Designing a minibinder against a cyanobacterial pentapeptide repeat protein

The target was a pentapeptide repeat-containing protein from Cyanobacteriota.

Target sequence: MGWRIFVTVLWLGWFWLVGSVPATAANLRAVVYYTQTHRCRGCDLSRANLMARDLSWSFLLTANLQQADLRGSNLSHSNLSWARLNGVELRQGNLSASKLLFANLQGANLQGVNFQGANLNSADLRGADVQGVNWRDADVNFADLRGAHSLSVADFQKAQNWETAMLDPEVKQ

Starting binder sequence: EDEADKILFQLIKSAERAKGKDAKKAIEEFINAAENKKYPLEVRKKAADAAKILVERIPGLDEETVKKVEEILKKVAKE

The predicted pose of the binder on its target:
Amino acid sequence: MGWRIFVTVLWLGWFWLVGSVPATAANLRAVVYYTQTHRCRGCDLSRANLMARDLSWSFLLTANLQQADLRGSNLSHSNLSWARLNGVELRQGNLSASKLLFANLQGANLQGVNFQGANLNSADLRGADVQGVNWRDADVNFADLRGAHSLSVADFQKAQNWETAMLDPEVKQ
Amino acid sequence: EDEADKILFQLIKSAERAKGKDAKKAIEEFINAAENKKYPLEVRKKAADAAKILVERIPGLDEETVKKVEEILKKVAKE
């Protein structure tokens, strides 16, 4: 208790003394805590560098991950429901068995992402790049993929409830 | 905090049970959560937004349900 609390207080005091905190400096406290604990409910991890990490079993309910770099990271079994993942860089990431209900993935780079068994119910993937995504057994009920790039219809149909997803008209023909 | 998370988990479970065309029950639970003034504002706003998402995506919903969601969105937006 003593030493860890003491260090935390001094770090917060440093921000207070320096004045305005740059966006990247404000993220540093959250990034350190998150990578140590795998917990960051409702926190600000926007633009964070979280590349190539084992972040499995994370609790990220309502977290802000806008434009974060998660390339090659393992987020399997994580709860990202209601998370803001707009413009996130997730190429080759593992999100298998994760929960992404109501997550905002607009404009995300999801090339090669593993969504096997993930729950994407009502997620927003408009404008995302989904080339090479593994959809097998993912639940995409009411997910929005209008304007998604490089969607493979054959691969997407391996998801559960793909019929109710919002797709561009030319994909549904 | 823990209270907000518990409510959000309940809403997640409602959405998971409402797969396919039969999602009206989930919408009603989201409406109830958005109207509950004992819940944190963050939770009420997310419940209202979730209800809006489902109303926009599910065909064949009755007009009263759609109207309730529109009214709640307006109320919560003013907060």

All structures and all effects on binding described here came from computation, not from experiment.

The first mutant, I72V, was about level with the starting design by the score. Ile72 lay in helix 4 of the binder and made no lasting contact with the target, and neither did the valine. Removing a methyl group away from the interface seemed to matter little, and the change was not kept.

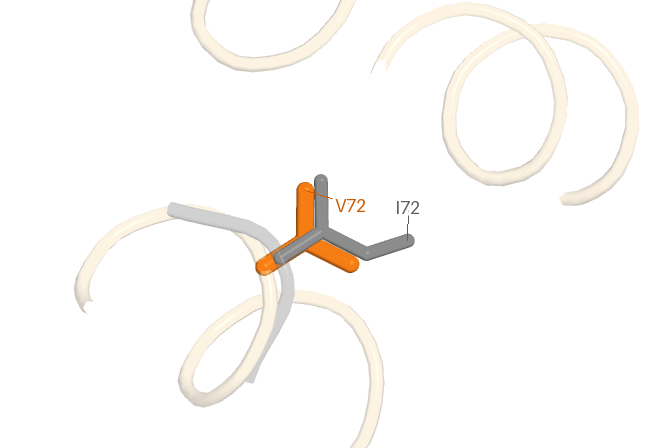
Close-up of I72V, with the old side chain gray and the new one orange; target residues, blue in close-ups, are too distant to be drawn here. In every panel, a dashed line is a polar contact in that particular model; the description keeps to bonds found in a majority of the models.

L8V was expected to hurt binding greatly. In helix 1 of the binder, Leu8 rested against the target's Trp82. Valine still reached Trp82 and also touched the target's Leu61, but the binder's Asp5 lost its contact with Leu61, and its Phe9 parted from the target's Phe59. The shorter, beta-branched side chain may have altered how the helix sat, at the expense of its neighbours. Leucine stayed.

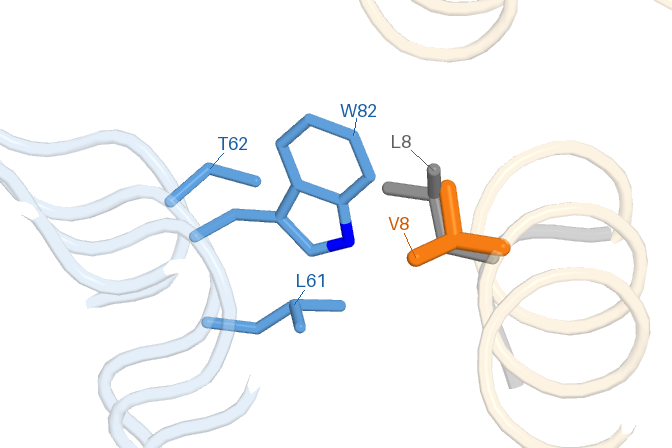
L8V beside the target's Leu61, Thr62 and Trp82.

The mutant A18L was far inferior to the starting design by the score. Ala18, in a binder loop, only grazed the target's Asn141 and Phe142, and with leucine there the binder could not be placed reliably on the target. The loop may have had little room for a larger side chain, although no dependable structure was available to confirm this.

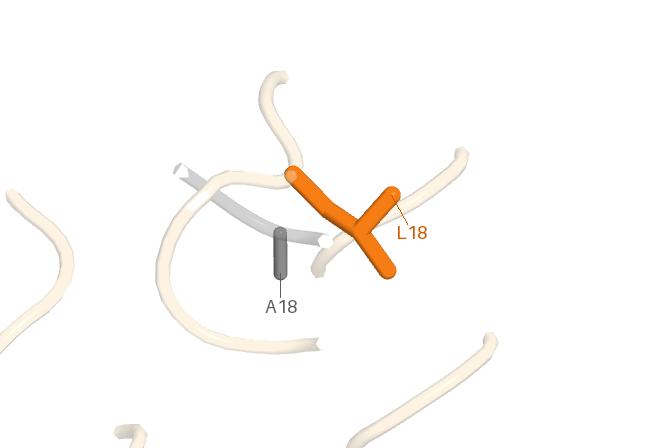
A18L laid onto the earlier design's pose, with no target residue near enough to be drawn.

Together, I12H/R57W were expected to hurt severely. The binder's Ile12, in helix 1, had lain against the target's Ser81 and Leu101. Its Arg57, in helix 3, had formed hydrogen bonds to the target's backbone at Ser122 and Phe142 while leaning on Phe142 and Met166. The mutant gave no trustworthy model of the complex. Histidine brought polarity to a largely nonpolar contact, and tryptophan lacked arginine's array of hydrogen bond donors, so either change could have been responsible.

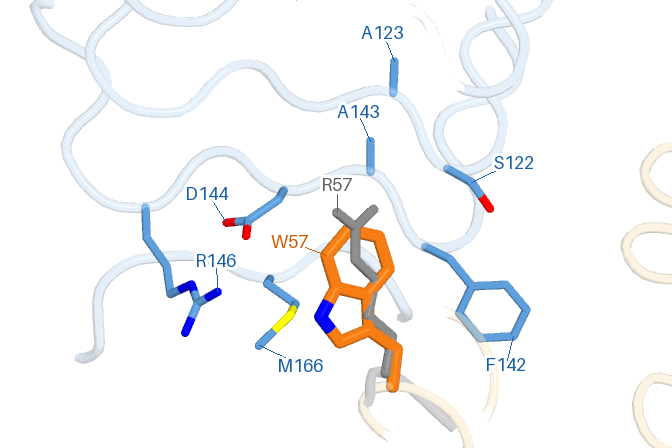
R57W with the target's Ser122, Ala123, Phe142, Ala143, Asp144, Arg146 and Met166.

By the score, I12A was inferior to the starting design. The binder's Ala12 kept the contact with the target's Leu101 and touched Trp82 instead of Ser81, while the binder's Phe9 came away from the target's Phe59. A salt bridge appeared between binder Asp2 and target Arg41, as did a hydrogen bond between binder Lys19 and target Asn161. These polar gains apparently did not repay the loss of nonpolar bulk, and isoleucine was retained.

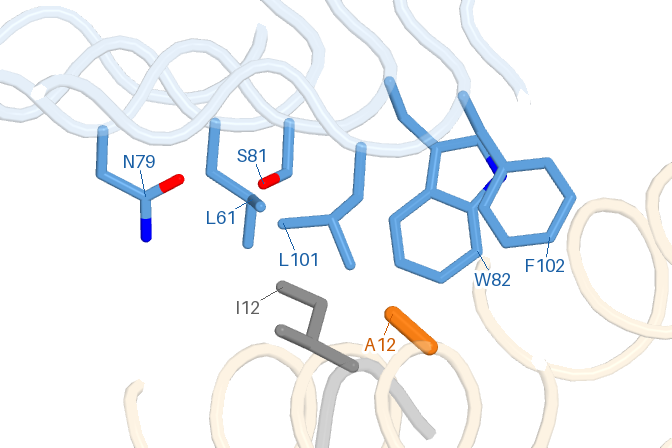
I12A among the target's Leu61, Asn79, Ser81, Trp82, Leu101 and Phe102.

A50V was expected to hurt by a wide margin. Ala50, in helix 3 of the binder, sat against the rings of the target's Trp82 and Phe102, and with valine the arrangement of the two proteins became uncertain. A small side chain lets a helix approach aromatic rings closely, so valine's extra methyl groups probably crowded this spot. The starting design remained the best design so far.

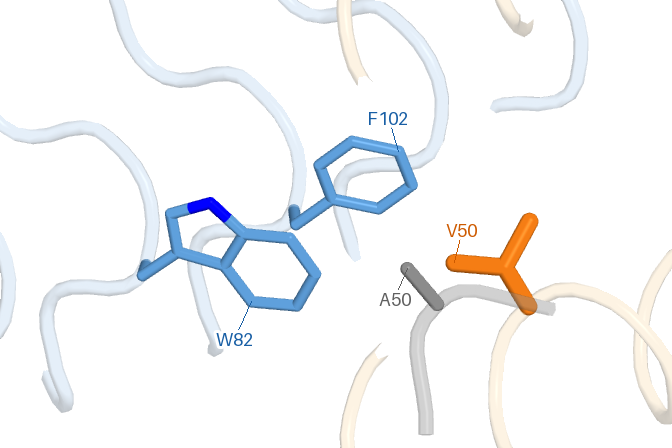
A50V next to the target's Trp82 and Phe102.

K46Y was superior to the starting design by the score. The binder's Lys46, in helix 3, had lain along the target's Thr62 and Trp82, and tyrosine met the same residues. Since the partners were unchanged, the gain presumably came from the quality of the contact: a flat, rigid ring can cover a tryptophan more fully than a flexible lysine, and it brings no charge to be buried. K46Y was carried forward.

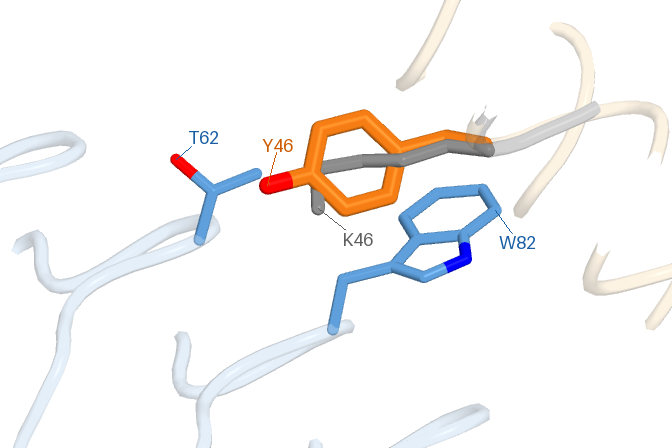
K46Y with the target's Thr62 and Trp82.

Compared with this new best design, F9K/Y46M was expected to hurt. The binder's Lys9 still touched the target's Phe59, and its Met46 still touched Thr62 and Trp82. Binder Phe30 gained a contact with target Trp82, and binder Leu54 with target Phe102, but a backbone hydrogen bond from binder Ala18 to target Asn141 was lost. Each change removed an aromatic ring from beside an aromatic partner, a plausible cost, though their shares could not be separated. Neither was kept.

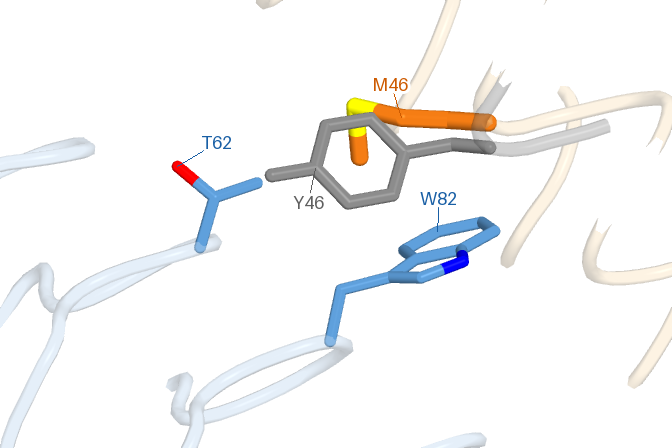
Y46M with the target's Thr62 and Trp82.

I58V was expected to help. Ile58, in the binder loop after helix 3, touched the target's Phe142, and valine did likewise. The smaller side chain may have fitted more comfortably beside the ring, but the contacts themselves did not explain the gain. The best design so far now carried K46Y/I58V.

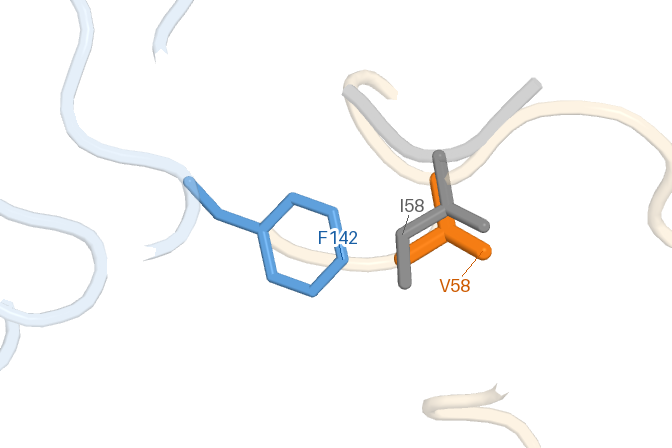
I58V beside the target's Phe142.

L8F was expected to make little difference. In the best design so far, the binder's Leu8 touched the target's Leu61 and Trp82, and phenylalanine extended this to Thr62. Contacts also formed between binder Ala50 and target Trp82 and between binder Leu54 and target Phe102, without any clear benefit. Taken with L8V, this suggested that position 8 needed at least the reach of leucine and tolerated more. Leucine was left in place.

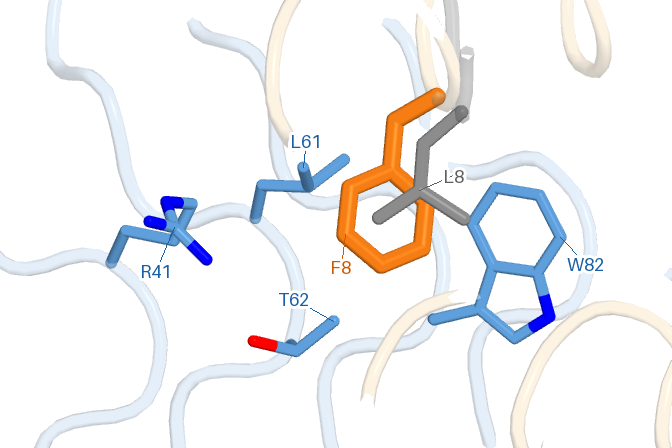
L8F among the target's Arg41, Leu61, Thr62 and Trp82.

The double mutant F9E/G20A was far inferior by the score. The binder's Glu9 stayed against the target's Phe59, but offered it a charged carboxylate in place of a ring. In the binder loop, Gly20 had made no persistent contact, and alanine only brushed the target's Phe142. The hydrogen bond from binder Glu16 to target Asn119 also disappeared. Charge on a nonpolar patch, reduced freedom in the loop, or both could have caused the decline.

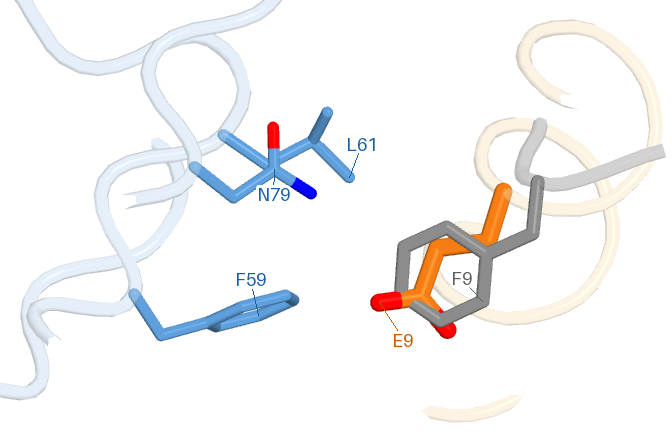
F9E with the target's Phe59, Leu61 and Asn79.

R57S was expected to hurt a great deal. In the best design so far, the binder's Arg57 formed hydrogen bonds to the target's backbone at Ser122, Ala123 and Phe142, and lay against Phe142 and Met166. Serine kept only a packing contact with Phe142, and a new contact between binder Ala50 and target Trp82 did not compensate. This single change isolated the arginine's importance, which probably came from a long side chain delivering its guanidinium group to backbone carbonyls beyond serine's reach.

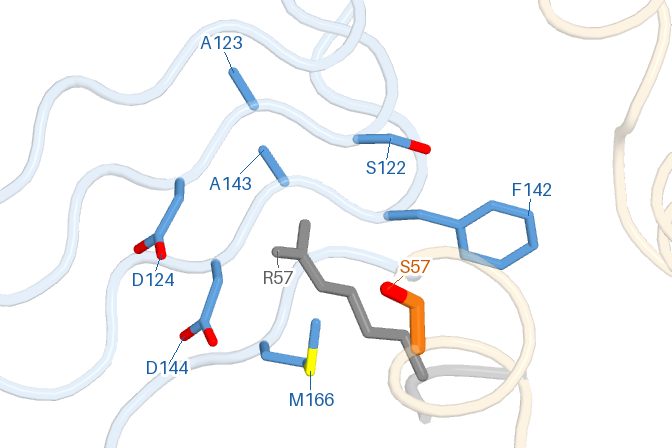
R57S with the target's Ser122, Ala123, Asp124, Phe142, Ala143, Asp144 and Met166.

By the score, E16Q/D49E was greatly inferior to the best design so far. Glu16, in helix 1 of the binder, had formed a salt bridge with the target's Lys99 and a hydrogen bond with Asn119. Neutral glutamine made neither and settled against the target's Leu101. In binder helix 3, both Asp49 and Glu49 merely skimmed the target's Trp82. The lost polar contacts made E16Q the likelier cause, although it was not tested alone.

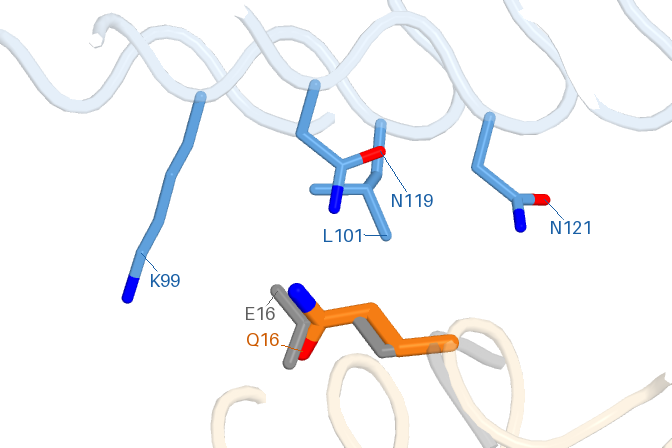
E16Q among the target's Lys99, Leu101, Asn119 and Asn121.

F30K/R57K was expected to hurt badly. The binder's Phe30, in helix 2, had met the target's Phe102, and its Arg57 had held the target's backbone at Ser122, Ala123 and Phe142. With both lysines present, no reliable binding arrangement emerged. Lysine at position 30 put a charge where rings had met, while at position 57 it preserved the charge but not arginine's planar group of donors. The damage could not be assigned to either change alone.

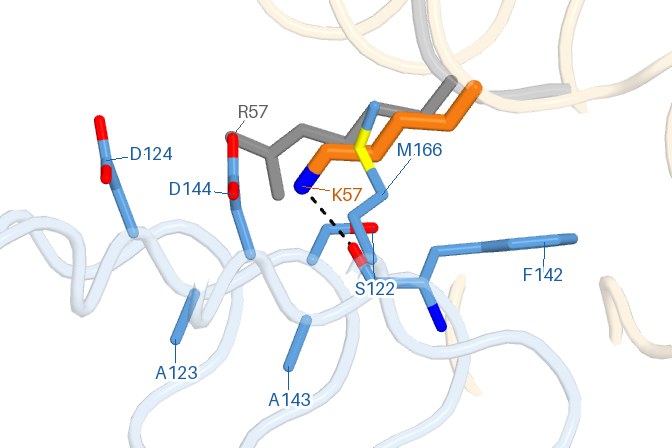
R57K with the target's Ser122, Ala123, Asp124, Phe142, Ala143, Asp144 and Met166.

The mutant I7V/A50S was superior by the score. At position 7 in binder helix 1, neither isoleucine nor valine was in regular contact with the target. The binder's Ser50 kept alanine's contact with the target's Phe102 and added a hydrogen bond to Trp82. Binder Leu54 also reached Phe102, while binder Asp5 lost touch with target Phe59. Serine seemed small enough to fit where valine had not, and its hydroxyl offered the readiest explanation, though a contribution from I7V could not be excluded. Both changes joined K46Y/I58V.

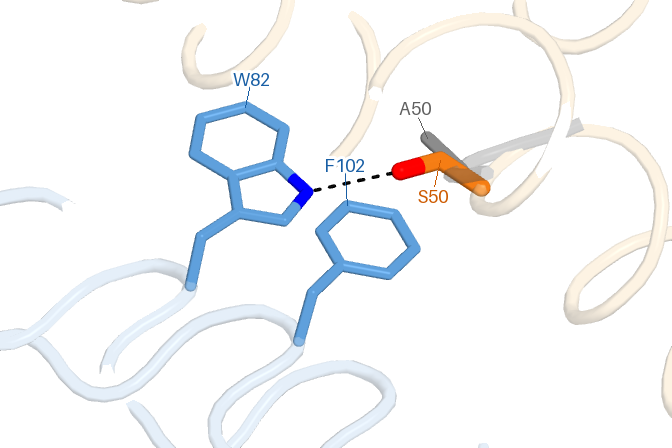
A50S next to the target's Trp82 and Phe102.

Against that design, F9N was expected to hurt. The binder's Phe9 had rested on the target's Phe59, whereas asparagine left that ring and made only glancing contact with Leu61 and Asn79. Binder Asp5 now touched Phe59, and binder Asp2 formed a salt bridge with target Arg41, but these did not make up the difference. The result suggested a preference for a large nonpolar side chain here, consistent with the double mutants carrying lysine or glutamate at this position.

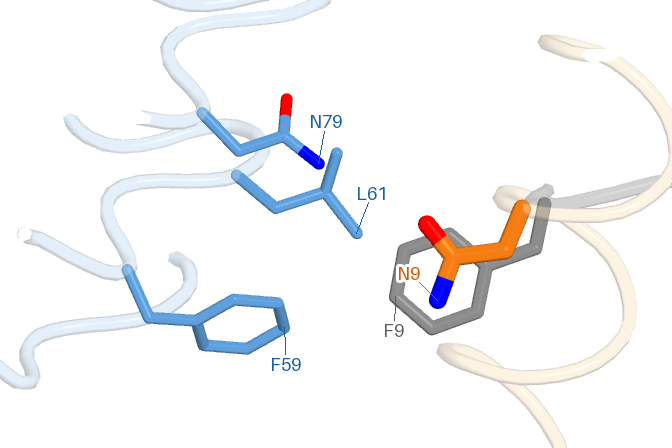
F9N with the target's Phe59, Leu61 and Asn79.

I12W was far inferior by the score to the best design so far. The binder's Ile12 had nestled among the target's Ser81, Trp82 and Leu101. Tryptophan kept Trp82 and Leu101 but exchanged Ser81 for Lys99, and the salt bridges from binder Glu16 to target Lys99 and from binder Glu42 to target Arg41 were lost. The bulky ring probably disturbed the surrounding interface. Since alanine had also fared worse, the site appeared to suit a nonpolar side chain of medium size.

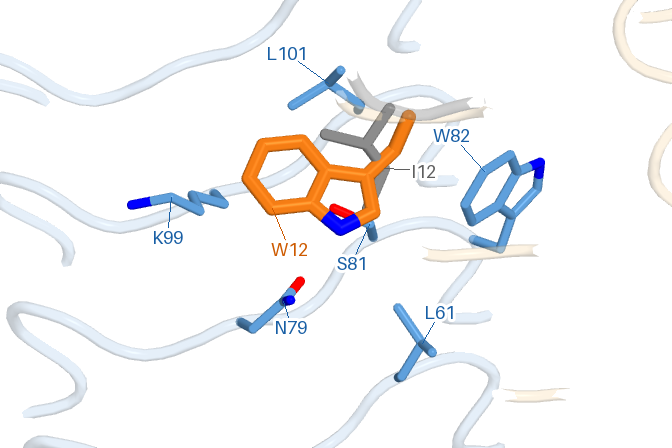
I12W among the target's Leu61, Asn79, Ser81, Trp82, Lys99 and Leu101.

The best design overall carried I7V/K46Y/A50S/I58V. It was far superior to the starting design by the score, and its interface was predicted with confidence.

Final binder sequence: EDEADKVLFQLIKSAERAKGKDAKKAIEEFINAAENKKYPLEVRKYAADSAKILVERVPGLDEETVKKVEEILKKVAKE

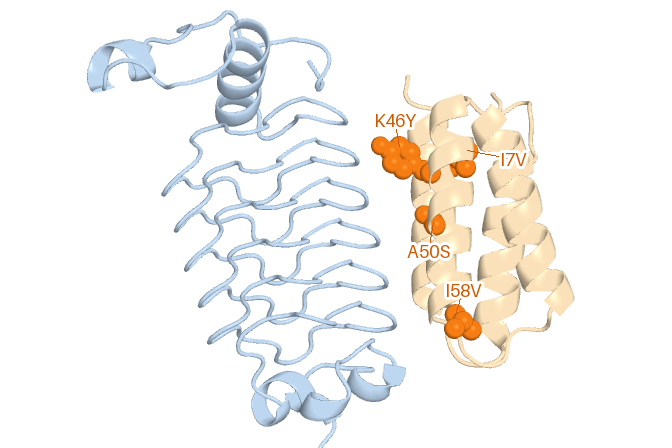
The whole final complex, with the target pale blue, the binder pale orange and the side chains that differ from the start as orange spheres.

The predictions favored a binder that covered the target's aromatic loop residues with closely fitted side chains, mainly from helices 1 and 3. Around the target's Trp82, this meant leucine or phenylalanine at binder position 8, isoleucine at 12, tyrosine at 46 and a small residue at 50, where serine could add a hydrogen bond. The binder's Phe9 covered the target's Phe59, and its Ala15, Phe30, Ser50, Ile53 and Leu54 gathered around the target's Phe102. At binder position 58, valine was preferred to isoleucine beside the target's Phe142.

The favored polar anchors were arginine at binder position 57, bonded to the target's backbone, and probably glutamate at 16, paired with the target's Lys99 and Asn119. The final model also showed salt bridges from binder Asp5 and Glu42 to target Arg41, and backbone hydrogen bonds from binder Ala15 and Ala18 to target Asn121 and Asn141, respectively, though the worth of these bonds was not isolated.

The predictions disfavored valine at binder positions 8 and 50, a bulky residue such as leucine at 18, a much smaller or larger residue at 12, a polar one at 9, and the loss of Arg57. Extra contacts elsewhere did not rescue mutants that gave up a well-fitted side chain at these sites.